Q: What surface does the binder cover, and what are the starting sequences?

A: The binder, a nanobody, covers an acidic patch of loops and helix, with exposed aromatic side chains, on a thioredoxin family protein from an unclassified Limnobacter.

Target, possibly one domain of the protein: MTANYMNPANPTIENPLTPKYDLYLLCANWCRVCREFEELFRSVTNQFPEIRLNWIDIEENPEWEDKVIIESFPTLHIESRGISSRVIFSGAIEPDAQQLRRLIDSFTQTG

Starting nanobody: DVQLQASGGGSVQAGGSLRLSCVASQNVSSIPSVGWYRQVPGSQRERVALIRNGRIIYAGSVEGRFTISRDNAKNSIYLQMNNLKPEDSAVYYCRAMDRYVYWGQGTQVTVSS

Structure prediction before any mutation:
């Protein structure tokens, strides 16, 4: 599936897919690194229809600091979707498209 | 690396006052975000008061009763808590953030009716 989730004008013959994973990018709105990294993360995750990217400002959503250890920005937290969701990855990440792509490949490929 | 030490918790009667202090290991004037958070066991963490790029933000439940301040000469962040209510009872945490997140240890505040 190549449909851009934020582009409703591309509706041709695609069936909507339910994402299998939620990627949470945990940041603060004033953080410059986070703002620059968001564009990079969206461009990579748009290539994976099984992934839904969620931007979270932890100052507006402080309950996240009860769920995830956040030591620096950005922090990436990945959960599988479903009735028995699991944590796939949780930790600080560098603004590197290939590193992110390799990480996503590691849990979306059949072994 | 910023280390934070919080103090000033304790037990008080409803209507009383406490002042929480948080001493930082380095200059707090350059840190974009400093604040106080609280948590009751079994509940979600709650933002209480925040200084973010010079703007002060309070939770609605504490506005008018609590005052956050920063003393750069003492590398300290304060929370003056007046007219305390039983529902203010919680563990209070100070936090500082630049690209990195720094938490102090909690200090218990208990308000009896």
């Amino acid at each position: 599936m190549t449909a851009n989730y934020m582009n409703p004008a591309n509706p041709t013959i695609e069936n909507p897919l339910t994402p299998k994973y939620d990627l949470y990018l945990l940041c603060a709105n004033w953080c410059r690194v986070c703002r620059e990294f968001e564009e990079l993360f969206r461009s990579v995750t748009n290539q994976f229809p099984e992934i839904r990217l969620n931007w979270i400002d932890i100052e507006e959503n402080p309950e996240w600091e009860d769920k995830v250890i956040i030591e620096s920005f950005p922090t990436l937290h990945i959960e599988s979707r479903g009735i028995s969701s699991r944590v796939i990855f949780s930790g600080a990440i560098e603004p590197d498209a290939q590193q992110l792509r390799r990480l996503i490949d590691s849990f979306t490929q059949t072994g | 690396d910023v280390q934070l030490q919080a103090s000033g918790g304790g037990s008080v009667q409803a209507g009383g006052s406490l002042r929480l202090s948080c001493v930082a290991s380095q200059n707090v004037s350059s840190i974009p975000s400093v604040g106080w958070y609280r948590q009751v066991p079994g509940s979600q963490r709650e933002r209480v008061a925040l200084i973010r790029n010079g703007r002060i933000i309070y939770a609605g439940s504490v506005e008018g009763r609590f005052t956050i301040s920063r003393d750069n000469a003492k590398n300290s962040i304060y929370l003056q808590m007046n007219n305390l209510k039983p529902e203010d009872s919680a563990v209070y945490y100070c936090r500082a953030m630049d690209r990195y997140v720094y938490w102090g240890q909690g200090t218990q505040v208990t308000v009896s009716s």

Numbering is sequential along each chain, not an antibody scheme. Every structure, gain and loss here is computed, not measured.

Q: What does binder serine 33 to glycine do?

A: Ser33, in CDR1, rests against target Trp30 and hydrogen-bonds to target Glu59. The mutation is predicted to be deleterious. No reliable pose emerges, perhaps because the bonding hydroxyl is gone.

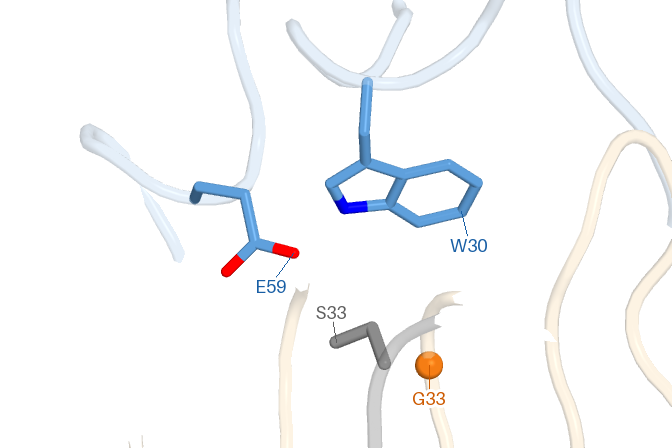
Serine 33 to glycine near Trp30 and Glu59, with old side chains gray, new ones orange and target residues blue. Throughout, dashed lines are the polar contacts of just the one model drawn; some don't hold up in repeat predictions, and the text doesn't count them.

Q: And serine 33 to proline?

A: This replaces the same contacts and is predicted to be strongly deleterious. The pose is again uncertain. Proline also lacks a hydroxyl, and may additionally strain the loop.

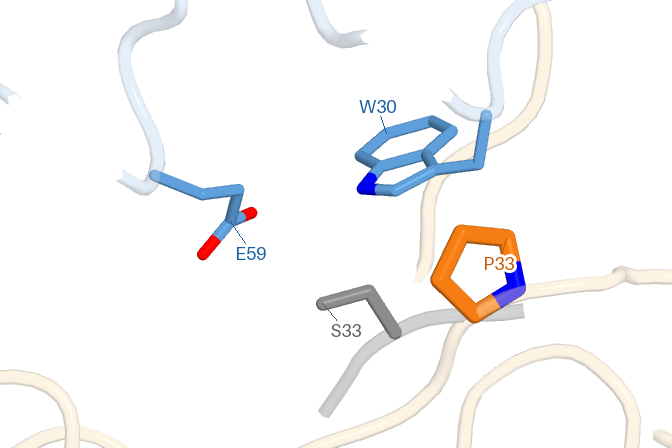
Serine 33 to proline, with target Trp30 and Glu59.

Q: What about isoleucine 31 to methionine with isoleucine 56 to threonine?

A: Neither isoleucine, in CDR1 and CDR2 respectively, holds a steady target contact. Together the mutations are predicted to be strongly beneficial, and this design becomes the running best. The replacements make no steady contact either, though binder Gln44 now packs against target Asp66. The contacts do not explain so large a gain, and neither mutation can be credited alone.

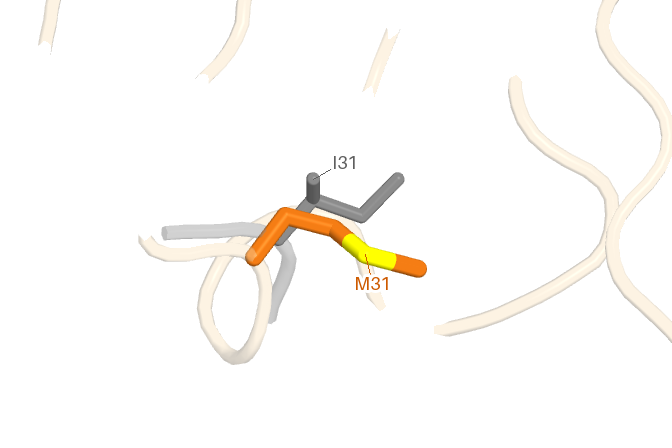
Isoleucine 31 to methionine, with no target residue close enough to draw.

Q: How does that design take proline 32 to arginine with arginine 99 to threonine?

A: Pro32 lies against target Trp30. Arg99, in CDR3, packs against the target's Val33 and Phe73, hydrogen-bonds to the Phe73 backbone and forms a salt bridge with Glu94. The pair is predicted to be strongly deleterious. With no dependable pose, either loss could be responsible.

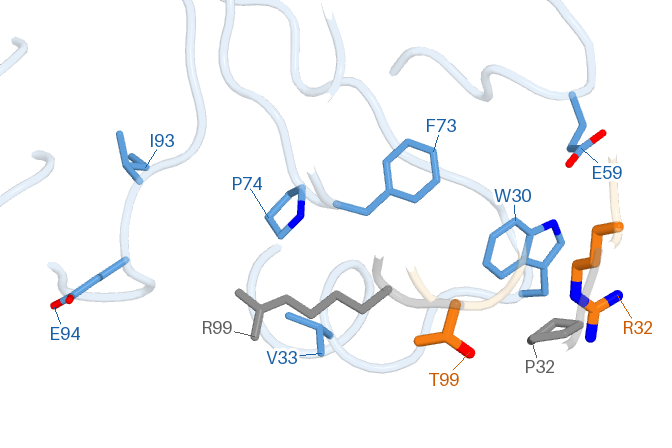
Proline 32 to arginine and arginine 99 to threonine, with target residues including Trp30, Val33, Phe73 and Glu94.

Q: Arginine 95 to glycine?

A: Arg95, in CDR3, forms a salt bridge with target Glu65. A strongly deleterious effect is predicted. Gly95 makes no steady contact, binder Ser33 loses its bond to target Glu59, and binder Arg47 shifts toward target Asp66. The salt bridge may hold the interface in register.

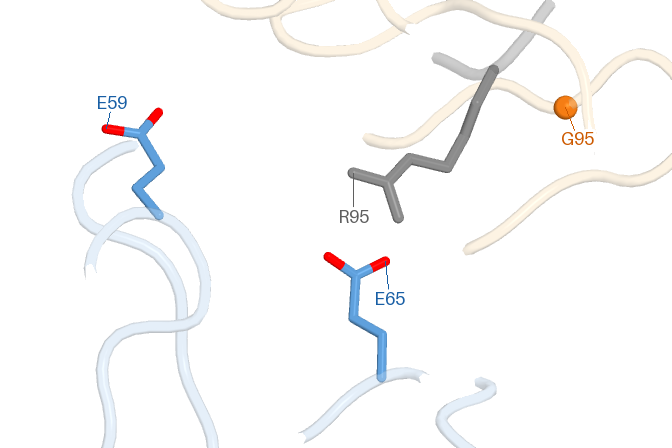
Arginine 95 to glycine, with target Glu59 and Glu65.

Q: What happens with arginine 99 to glutamate?

A: Arg99 has its contacts with target Val33, Phe73 and Glu94, and reversing its charge is predicted to be highly deleterious. Of those contacts, only the backbone-to-backbone bond with Phe73 survives. Lost packing and charge pairing probably both matter.

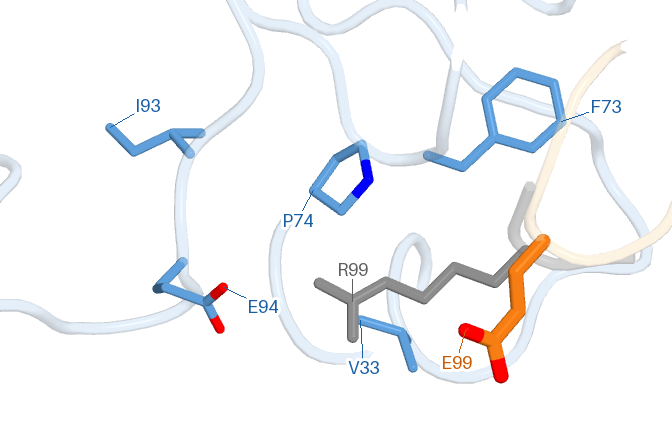
Arginine 99 to glutamate, with target residues including Val33, Phe73 and Glu94.

Q: And asparagine 53 to serine?

A: Asn53, in CDR2, only grazes target Trp30. The mutation is predicted to be strongly deleterious. Serine grazes the same ring, so the contacts offer no explanation.

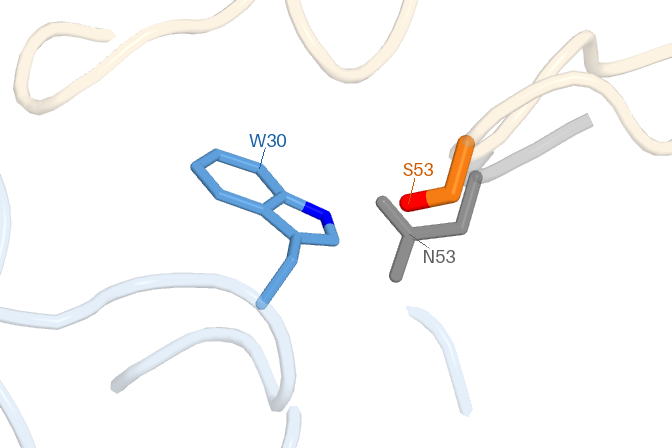
Asparagine 53 to serine, with target Trp30.

Q: What does arginine 95 to histidine do?

A: It replaces the partner of target Glu65, and the prediction is strongly deleterious. His95 finds no steady contact, and binder Ser33 loses both its target contacts. Binder Arg52 pairs with Glu65 instead. Histidine is probably too short and too rarely charged to substitute.

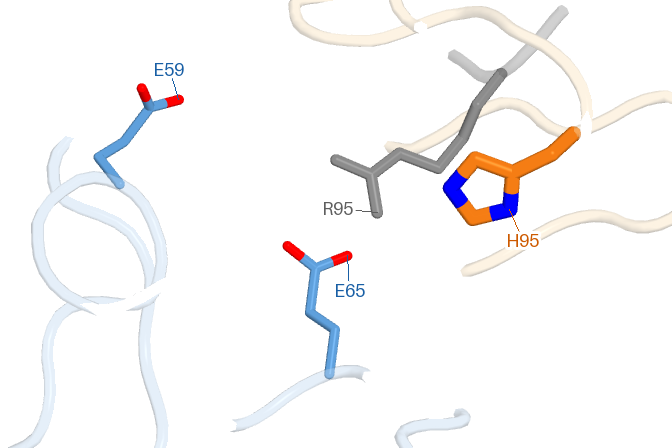
Arginine 95 to histidine, with target Glu59 and Glu65.

Q: Methionine 97 to tyrosine?

A: Met97, in CDR3, nestles among the target's Trp30, Glu59 and Phe73. Tyrosine is predicted to be highly deleterious. No convincing pose forms; a rigid ring may not fit where a flexible chain does.

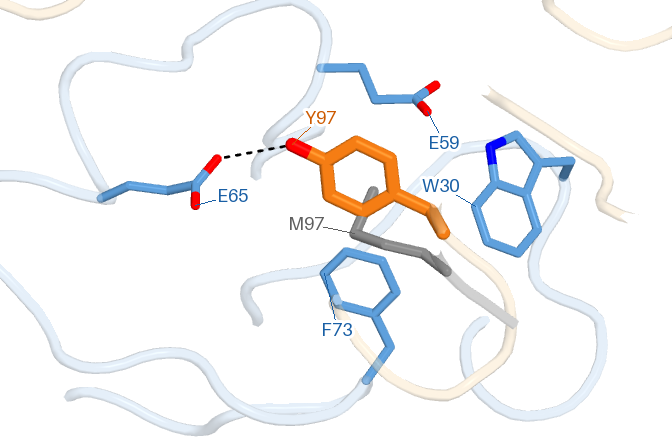
Methionine 97 to tyrosine, with target Trp30, Glu59, Glu65 and Phe73.

Q: What about leucine 50 to isoleucine with valine 101 to arginine?

A: Leu50, in CDR2, touches target Glu59. Val101, in CDR3, packs against target Glu71 and bonds to it backbone to backbone. This design is predicted to be strongly deleterious. Ile50 still touches Glu59, while Arg101 trades Glu71 for a salt bridge to target Glu65 and a bond to the target's Ile70 backbone. Losing the backbone pairing may outweigh these gains, but the mutations are not separated.

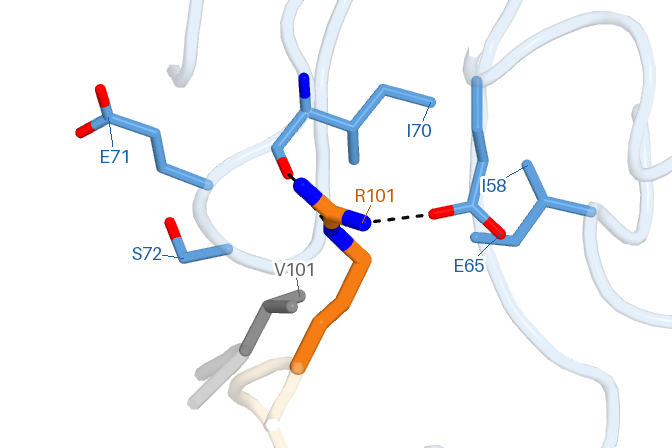
Valine 101 to arginine, with target residues including Glu65, Ile70 and Glu71.

Q: And methionine 97 to arginine?

A: Replacing the packing against target Trp30, Glu59 and Phe73 this way is predicted to be strongly deleterious. The pose is unresolved. Like tyrosine, arginine is larger and more polar than methionine, which may suit this aromatic niche poorly.

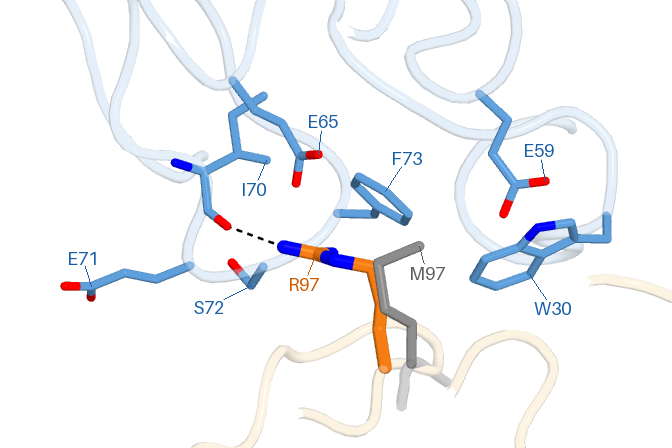
Methionine 97 to arginine, with target residues including Trp30, Glu59 and Phe73.

Q: How does arginine 95 to asparagine fare?

A: The salt bridge to target Glu65 is at stake, and the result is predicted to be deleterious, though less so than glycine or histidine. Asn95 has no steady contact, and binder Ser33, Arg47 and Leu50 lose contacts with target Glu59. All three replacements lack arginine's reach and dependable charge.

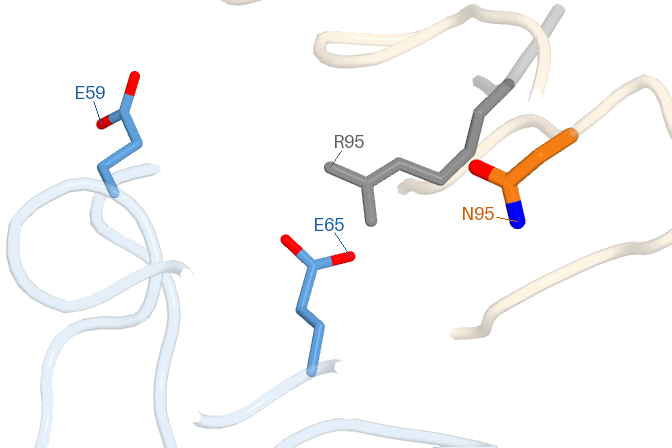
Arginine 95 to asparagine, with target Glu59 and Glu65.

Q: Arginine 99 to asparagine?

A: The arginine reaches target Val33, Phe73 and Glu94. For asparagine, a large deleterious effect is predicted. Like glutamate, it keeps only the backbone bond to Phe73, suggesting that charge repulsion alone does not explain glutamate's result.

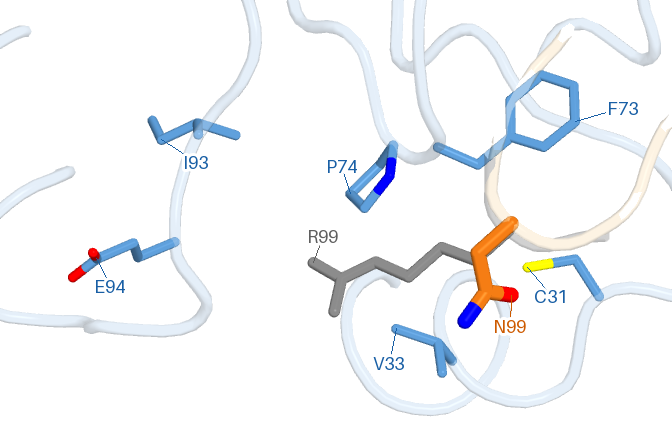
Arginine 99 to asparagine, with target residues including Val33, Phe73 and Glu94.

Q: What does arginine 52 to serine do?

A: Arg52, in CDR2, forms salt bridges with the target's Asp57, Glu59 and Glu60. The mutation is predicted to be beneficial and joins Met31 and Thr56 in the running best. Ser52 hydrogen-bonds to target Trp30 and Glu59, binder Asn53 packs against Trp30, and binder Arg55 takes over pairing with Glu60. The smaller side chain may let the loop settle closer.

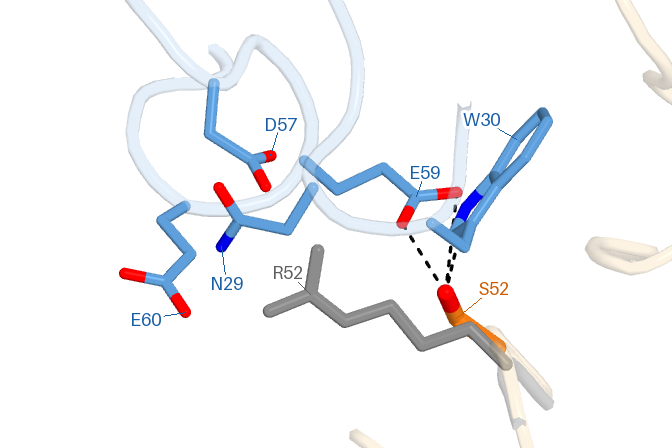
Arginine 52 to serine, with target residues including Trp30, Asp57, Glu59 and Glu60.

Q: What about arginine 55 to tyrosine with aspartate 98 to methionine?

A: Arg55 pairs with target Glu60, while Asp98, in CDR3, just brushes target Trp30 and Phe73. The combination is predicted to be deleterious. Tyr55 has no steady contact, and Met98 remains marginal. The lost salt bridge is a plausible cause, though neither mutation is isolated.

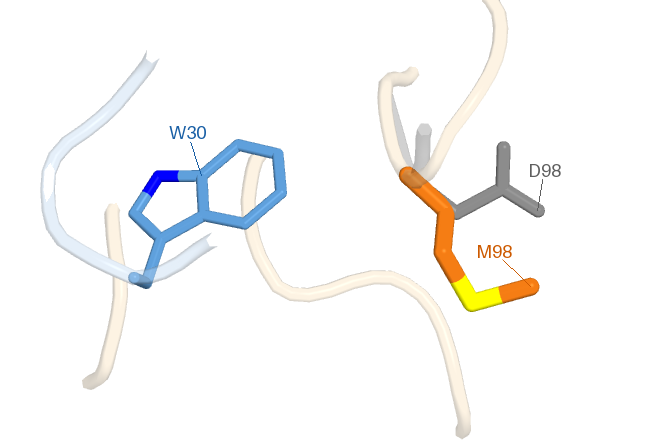
Aspartate 98 to methionine, with target Trp30.

Q: And arginine 95 to asparagine, now with Ser52 present?

A: Arg95 still pairs with target Glu65, and replacing it is again predicted to be deleterious. Asn95 makes no steady contact. Binder Tyr37 gains packing on Glu65, and Val101 on target Phe73, apparently too little to compensate.

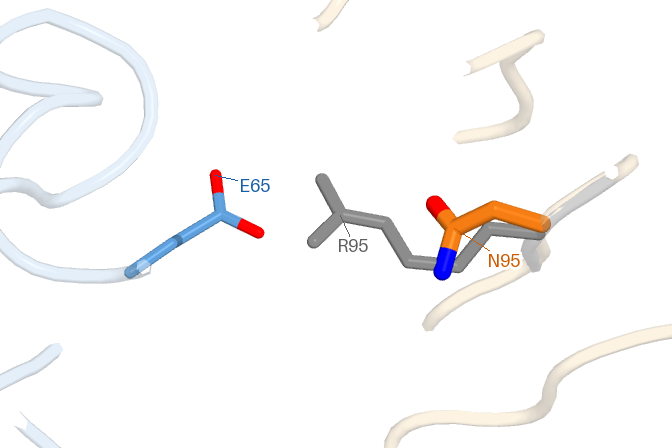
Arginine 95 to asparagine in the Ser52 design, with target Glu65.

Q: Which design is best overall?

A: The one carrying Met31, Ser52 and Thr56, which is predicted to be far better than the start and has a confidently modelled interface.

Final nanobody: DVQLQASGGGSVQAGGSLRLSCVASQNVSSMPSVGWYRQVPGSQRERVALISNGRTIYAGSVEGRFTISRDNAKNSIYLQMNNLKPEDSAVYYCRAMDRYVYWGQGTQVTVSS

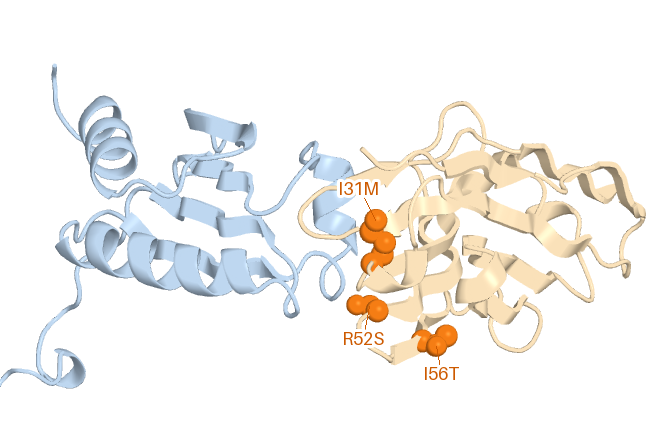
The final complex, target pale blue and binder pale orange, with side chains that differ from the start as orange spheres.

Q: What does this target want from a binder?

A: The predictions favor small hydroxyl side chains at binder positions 33 and 52 beside target Trp30 and Glu59, asparagine at 53, and a flexible, nonpolar methionine at 97 between target Trp30 and Phe73. They favor arginine at 95 for target Glu65, and probably at 55 for target Glu60. Binder positions 99 and 101 pair with the target backbone at Phe73 and Glu71. Arginine is preferred at 99, although only its backbone bond persists in the final model. Met31 and Thr56 are favored together, for unclear reasons.

The predictions disfavor glycine or proline at 33, shorter side chains at 95 and 99, and larger polar ones at 97. Acidic as this surface is, positive charge appears to help only where it fits.